# Side-chain recognition between a minibinder and a phage protein

The target was a phage protein.

Target sequence: MELKDFTEKEQEQINQGLSTAEISDKEAAKKILALVPEEWIKRIPFFVRGHATTKTVERVAKQYPELYAVAKQQGELPDKEREELRVIMTSIFEEKMNKHKIK

Starting minibinder sequence: SNLFANAYTSEEKKEVIKLARAMERGILAGESAERLARIFKENSPILSDEHARRFRNLIRELRDAEGDPERLRRLKRRIIKMYRIAVSFLQD

Predicted complex (target, then binder):
């Protein structure tokens, strides 16, 4: 697929570093958070759950901008990036929960 | 809109941490359900309706557990763990 196969407006977005296939940060966050077992999310106290999930994805976007850019693409995460993001998300949640030491 | 995706501001984080630590101290000190309810109100300037509702349910559970030492102990432990985990997520 070549650049000239897009409309003039779409070409501008691509040239400015934006993709016509980009999804919102909110949808990208949902995609990334789905990699964490629901049980782990439910262990987050309800009144900080929104904060915790938002800050976790924000951390991923800042520390792993190339992986986050892949999550911003339409469709499912490719297998390689999905596994990389899963490992990252699991590590962050284990750090925060520290379930071996929090009693 | 995402009702649960918003992050707390720095000020809101401080207030929630203050509440969480006050609740932990109160439970460890053996405070009554009524006293814990007062501590909650005094330390909760920014609460969702859901948080207030769930807290009222926790207070009801504590009152219902009076006279049942094992149930009361388990409930207090559960509440402390909840607030400690919350602080862990808020401090980083």

Every structure and every effect on binding described here came from computation, not from experiment.

## 1. N2E

Carrying N2E, the binder was predicted to bind the target about as before. Binder Asn2 lay in the N-terminal loop and made no lasting contact with the target, and neither did the glutamate that replaced it. The added negative charge apparently had no partner to attract or repel. The starting design remained the baseline.

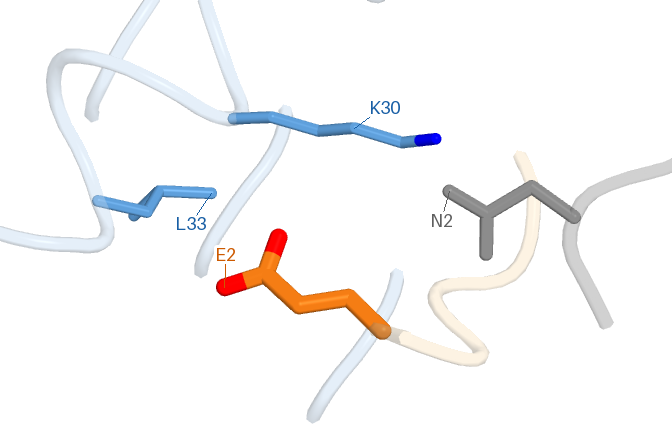
The N2E site near target Lys30 and Leu33, with the old binder laid onto the new pose, the old side chain in gray, the new one in orange and target residues in blue. In every panel, a dashed line is a polar contact in that particular model; only those that persist from model to model count as bonds in the text.

## 2. K81R

What K81R did was boost predicted binding. In helix 4 of the binder, Lys81 had only grazed target Ile102, whereas Arg81 formed a hydrogen bond to the backbone of target Lys101. The longer reach of arginine and its broad guanidinium group probably suited this loop backbone. Elsewhere, binder Phe55 came to rest against target Phe46 and Phe47, while binder Arg54 drew near the similarly charged target Arg49. This design became the baseline.

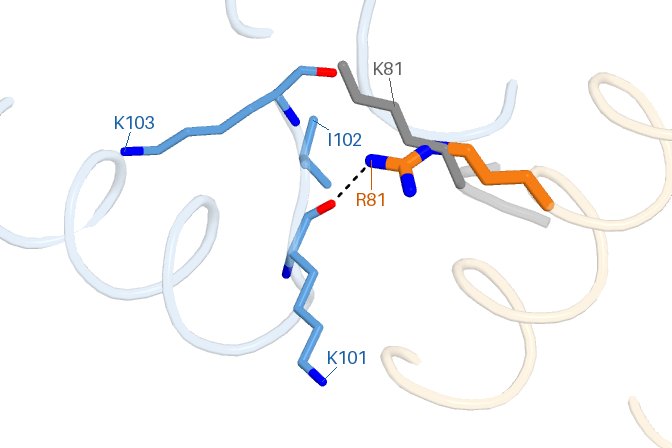
K81R beside target Lys101, Ile102 and Lys103.

## 3. R54N

The result for R54N was that predicted binding deteriorated. Arg54, in binder helix 3, had lain against target Phe46 and close to target Arg49. Asparagine still touched Phe46 and removed the pairing of like charges, so the contacts alone did not explain the loss. A short, polar side chain may have covered the aromatic ring less well than arginine. The mutation was not kept.

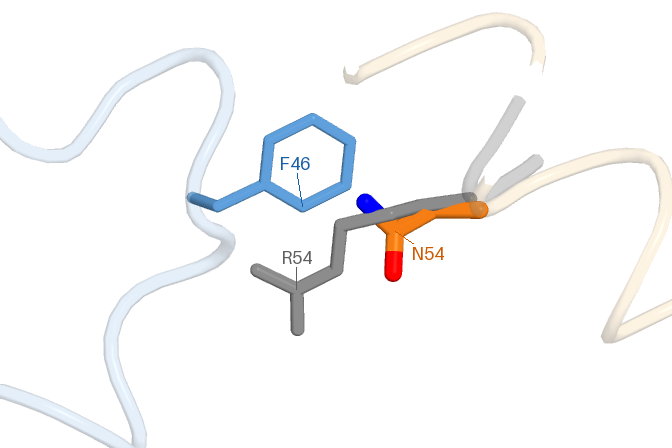
R54N beside target Phe46, with the old binder laid onto the new pose.

## 4. F89N

The predicted affinity conferred by F89N trailed that of the baseline. Phe89, in binder helix 4, had nestled among target Ile44, Ala52, Lys96, His100 and Ile102. Asn89 retained the packing against Ala52 and hydrogen-bonded to Lys96 but lost the rest, and binder Asp92 lost its hydrogen bond to target His100. The new polar contact seemed a poor exchange for a ring filling a largely nonpolar site. Phe89 stayed in the baseline.

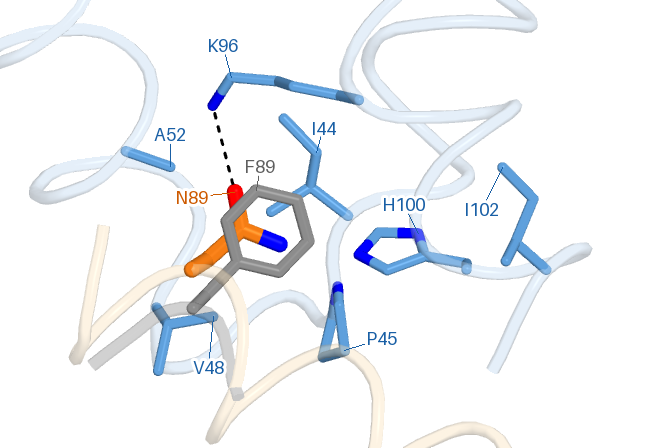
F89N among target Ile44, Ala52, Lys96, His100 and Ile102.

## 5. D92I

Following D92I, the modelled complex showed essentially unchanged binding. Asp92, the binder's last residue, had formed salt bridges with target Lys96 and Lys99 and a hydrogen bond with target His100. Isoleucine instead leaned on target Lys55 and Lys96. Binder Ser88 gained a hydrogen bond to the backbone of target Lys96, and binder Phe89 exchanged target His100 and Ile102 for Met97. Either these contacts compensated, or the salt bridges at the chain end had contributed little. The baseline was retained.

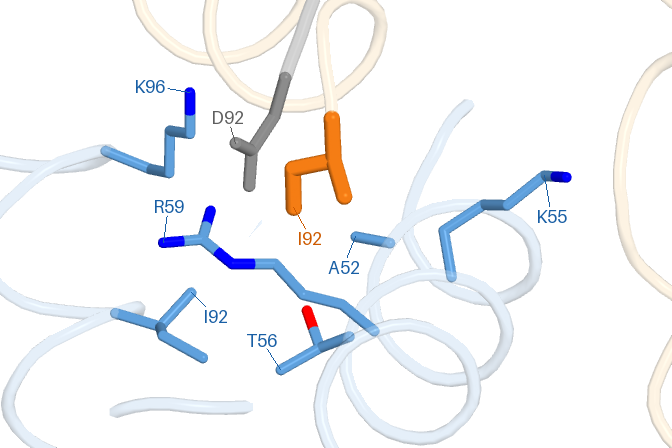
D92I near target Ala52, Lys55 and Lys96, with the old binder laid onto the new pose.

## 6. H51I

In the H51I variant, the binder's predicted hold on the target was about the same. The binder's His51, in helix 3, had packed against target Phe46 and Phe47 and hydrogen-bonded to the Phe46 backbone. Isoleucine preserved the packing without the bond, and binder Ala20 came into contact with target Phe47. Nonpolar contact with these rings therefore appeared sufficient here. The mutation was not carried forward.

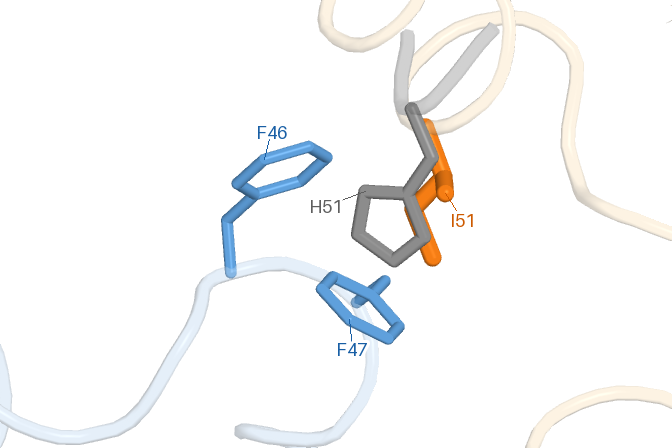
H51I against target Phe46 and Phe47.

## 7. I85Y

With I85Y, the binder was predicted to bind the target less readily. Ile85, in binder helix 4, had touched target Pro45 and Ile102. Tyrosine kept Pro45 but met target His100 in place of Ile102. In helix 3, binder Phe55 parted from target Phe46 and Phe47, and binder Arg54 no longer lay near target Arg49. The bulkier ring may have shifted how the binder sat on the target. The baseline kept Ile85.

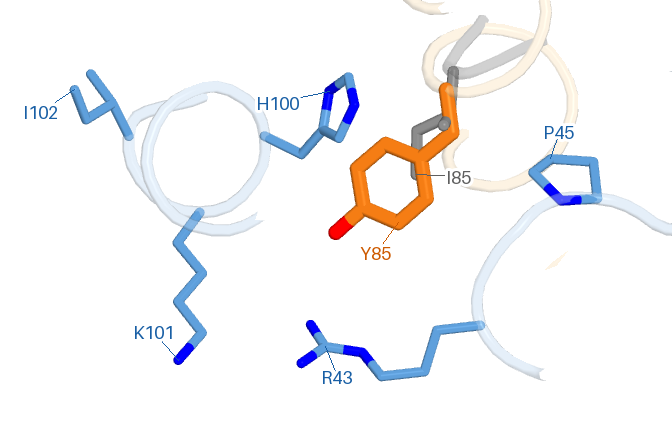
I85Y near target Pro45, His100 and Ile102.

## 8. Y8I and H51M

What Y8I and H51M did together was sharply reduce predicted binding. Tyr8, in the binder's N-terminal loop, had hydrogen-bonded to the backbone of target Phe47 and packed against target Val48 and His51. Ile8 held on only to target His51, through packing and a backbone hydrogen bond. Binder Met51 still touched target Phe46 and Phe47 but lacked histidine's bond to the Phe46 backbone.

Binder Ala7, Lys13 and Met82 also lost contact with target Thr54, His51 and Phe46, respectively, and new contacts from binder Arg84, Ile85 and Ser88 did not make up the difference. The earlier tolerance of H51I pointed toward Y8I as the main cause, although this design could not separate the mutations. Neither was kept.

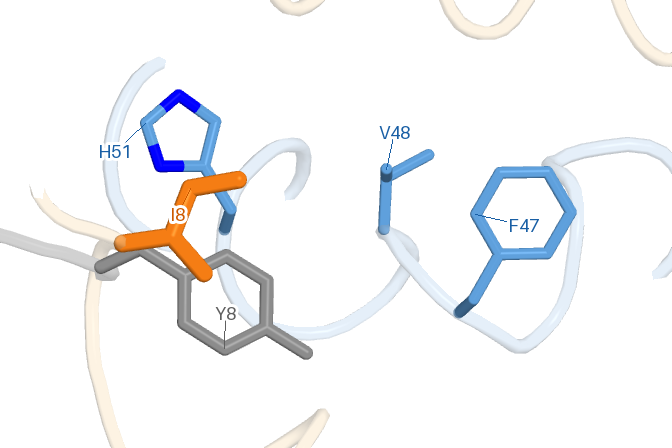
Y8I beside target Phe47, Val48 and His51.

## 9. A7K and F89Y

For A7K with F89Y, the finding was that predicted binding improved. In the binder's N-terminal loop, Ala7 had touched only target Thr54. Lys7 extended along target His51, Thr54, Lys55 and Glu58, forming a salt bridge with Glu58. Binder Tyr89 occupied much the same site as phenylalanine, keeping target Ile44, Ala52, His100 and Ile102 while trading Lys96 for Pro45. Binder Asp92 added a backbone hydrogen bond to target Lys55.

Both the charge pairing and the adjusted aromatic packing were plausible contributors, but neither mutation was examined alone. Both joined K81R in the baseline.

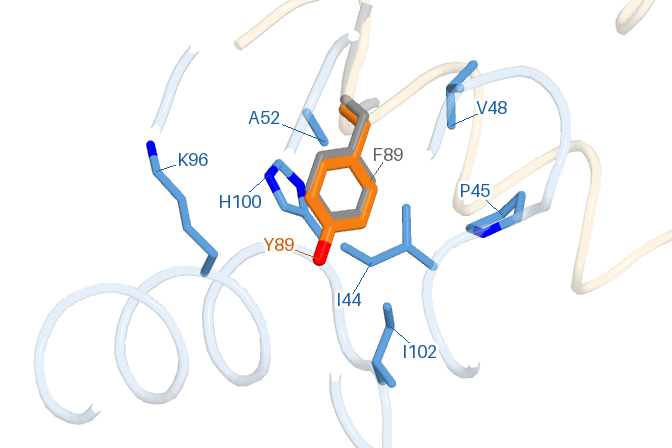
F89Y among target Ile44, Pro45, Ala52, Lys96, His100 and Ile102.

## 10. Y8L

The computed affinity with Y8L fell short of the baseline's. Like isoleucine before it, binder Leu8 kept the packing and backbone hydrogen bond with target His51 but reached neither target Val48 nor the Phe47 backbone. Binder Lys13 also lost contact with target His51, and binder Phe55 with target Phe47. A branched aliphatic side chain seemed too short to span the surface that tyrosine had covered. Tyr8 was retained.

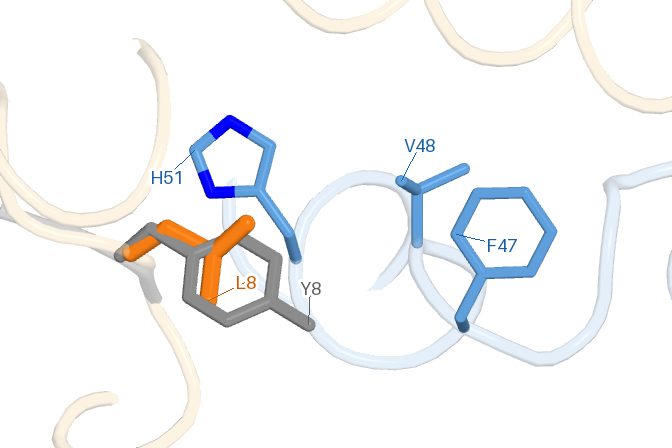
Y8L beside target Phe47, Val48 and His51.

## 11. A86F

Following A86F, the modelled complex showed severely impaired binding. Ala86, in binder helix 4, had fitted against target Pro45, Phe47 and Val48. Phenylalanine lost Pro45, and binder Lys13, Val16 and Phe55 separated from target His51, Phe47 and Phe46, respectively. New contacts from binder Asn6 to target Gly50 and from binder Tyr89 to target Val48 did not compensate. A ring in a space suited to a methyl group probably wedged the surfaces apart. The mutation was discarded.

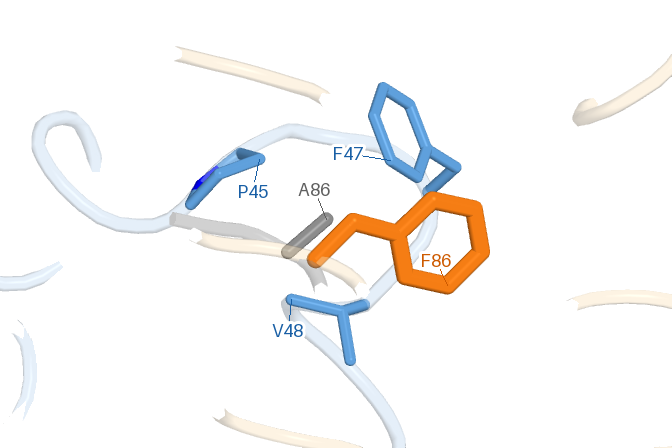
A86F against target Pro45, Phe47 and Val48.

## 12. R54L

In the R54L variant, the binder's predicted hold on the target was weaker. Leucine still lay against target Phe46 and placed no charge near target Arg49, but binder Arg81 lost its hydrogen bond to the backbone of target Lys101. Since polar and nonpolar replacements had both fared worse, arginine's length or a cation–π attraction to Phe46 may have outweighed any repulsion, though the contacts did not establish this. The baseline kept Arg54.

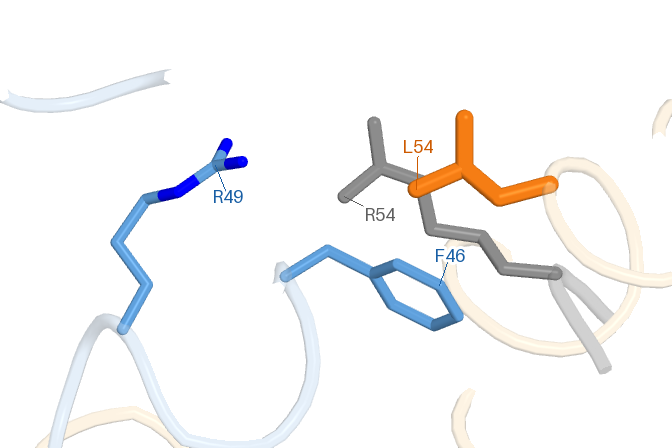
R54L near target Phe46 and Arg49.

## 13. S88H

Bearing S88H, the binder was expected to bind the target less readily. Ser88, in binder helix 4, had both touched and hydrogen-bonded to target His100; histidine kept only the packing. Binder Phe55 also left target Phe46 and Phe47, and binder Arg81 lost its bond to the target Lys101 backbone. The small hydroxyl side chain probably allowed a close approach that an imidazole ring hindered. Ser88 was retained.

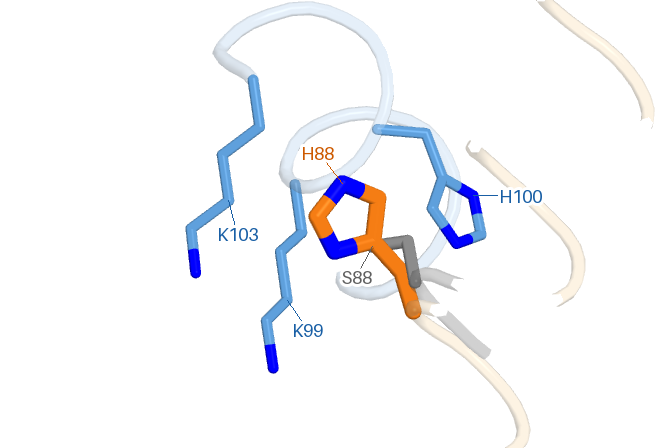
S88H near target Lys99, His100 and Lys103.

## 14. Y83L

The effect of Y83L was to strengthen predicted binding. Tyrosine and leucine at this position in binder helix 4 both rested against target Phe47. Binder His51 regained a hydrogen bond to the backbone of target Phe46, but losing that bond in H51I had carried no evident cost, so the contacts offered no firm explanation. Leucine may simply have fitted more comfortably beside the target ring. This design became the baseline.

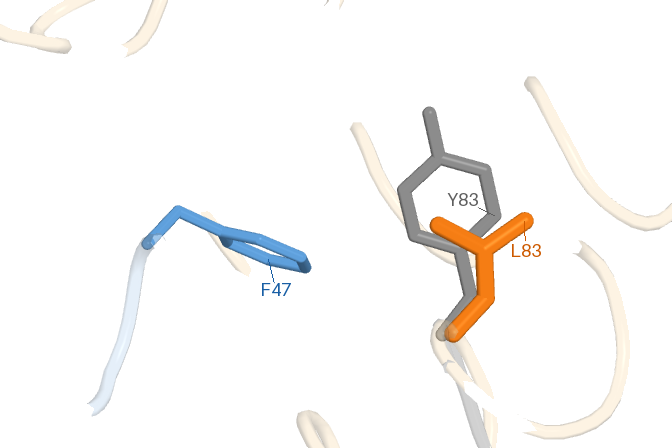
Y83L against target Phe47.

## 15. N2K

The outcome for N2K was that predicted binding held steady. Lysine, like asparagine and glutamate at this binder loop position, found no stable partner on the target, and the loss of contact between binder Tyr89 and target Ile102 had no clear consequence. Position 2 thus seemed indifferent to charge of either sign. The baseline was unchanged.

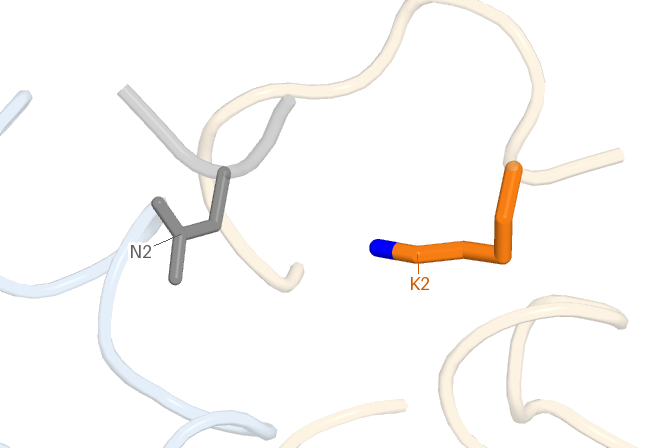
The N2K site, with the old binder laid onto the new pose and no target residue near enough to be drawn.

## 16. F4L and Y8F

The predicted affinity conferred by F4L with Y8F roughly equalled that of the baseline. Binder loop position 4 made no persistent target contact with either side chain. Binder Phe8, lacking the hydroxyl, lost the hydrogen bond to the target Phe47 backbone but kept its contacts with target Val48 and His51. Set beside the aliphatic replacements, this suggested that the ring mattered more than the hydroxyl, provided F4L had not masked a loss. Neither mutation was kept.

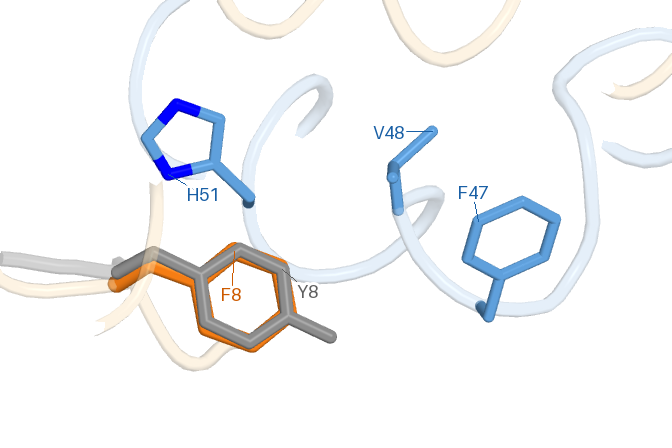
Y8F beside target Phe47, Val48 and His51.

## The final design and the target's preferences

The best design was design 14, which combined A7K, K81R, Y83L and F89Y. It was predicted to bind far better than the starting design, and its interface was modelled with confidence.

Final sequence: SNLFANKYTSEEKKEVIKLARAMERGILAGESAERLARIFKENSPILSDEHARRFRNLIRELRDAEGDPERLRRLKRRIIRMLRIAVSYLQD

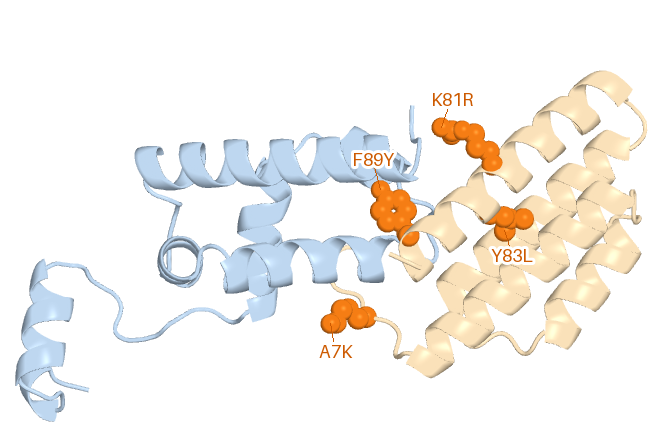
The whole final complex, with the target in pale blue, the binder in pale orange and the side chains that differ from the start as orange spheres.

The predictions favored a binder that closely enclosed the target's nonpolar loop from Ile44 to Val48. Binder helix 4 supplied much of this surface, with Met82 and Leu90 alongside a preferred leucine at 83, isoleucine at 85, small alanine at 86 and aromatic ring at 89. Binder Val16, His51, Arg54, Phe55 and Leu58 covered the target's Phe46–Phe47 pair, with arginine favored at 54 and isoleucine tolerated at 51. Binder position 8 did best with an aromatic ring spanning target Val48 and His51.

Around this core, the predictions favored binder Arg81 reaching the target Lys101 backbone and a small hydrogen-bonding residue at 88 facing target His100. Binder Lys7, paired with target Glu58, was supported only in combination with Tyr89. Binder positions 2, 4 and 92 tolerated the mutations tried. The changes to avoid, by these predictions, were bulky rings at binder positions 85, 88 and especially 86, an aliphatic residue at 8, a small polar residue at 89, and a shorter side chain in place of Arg54.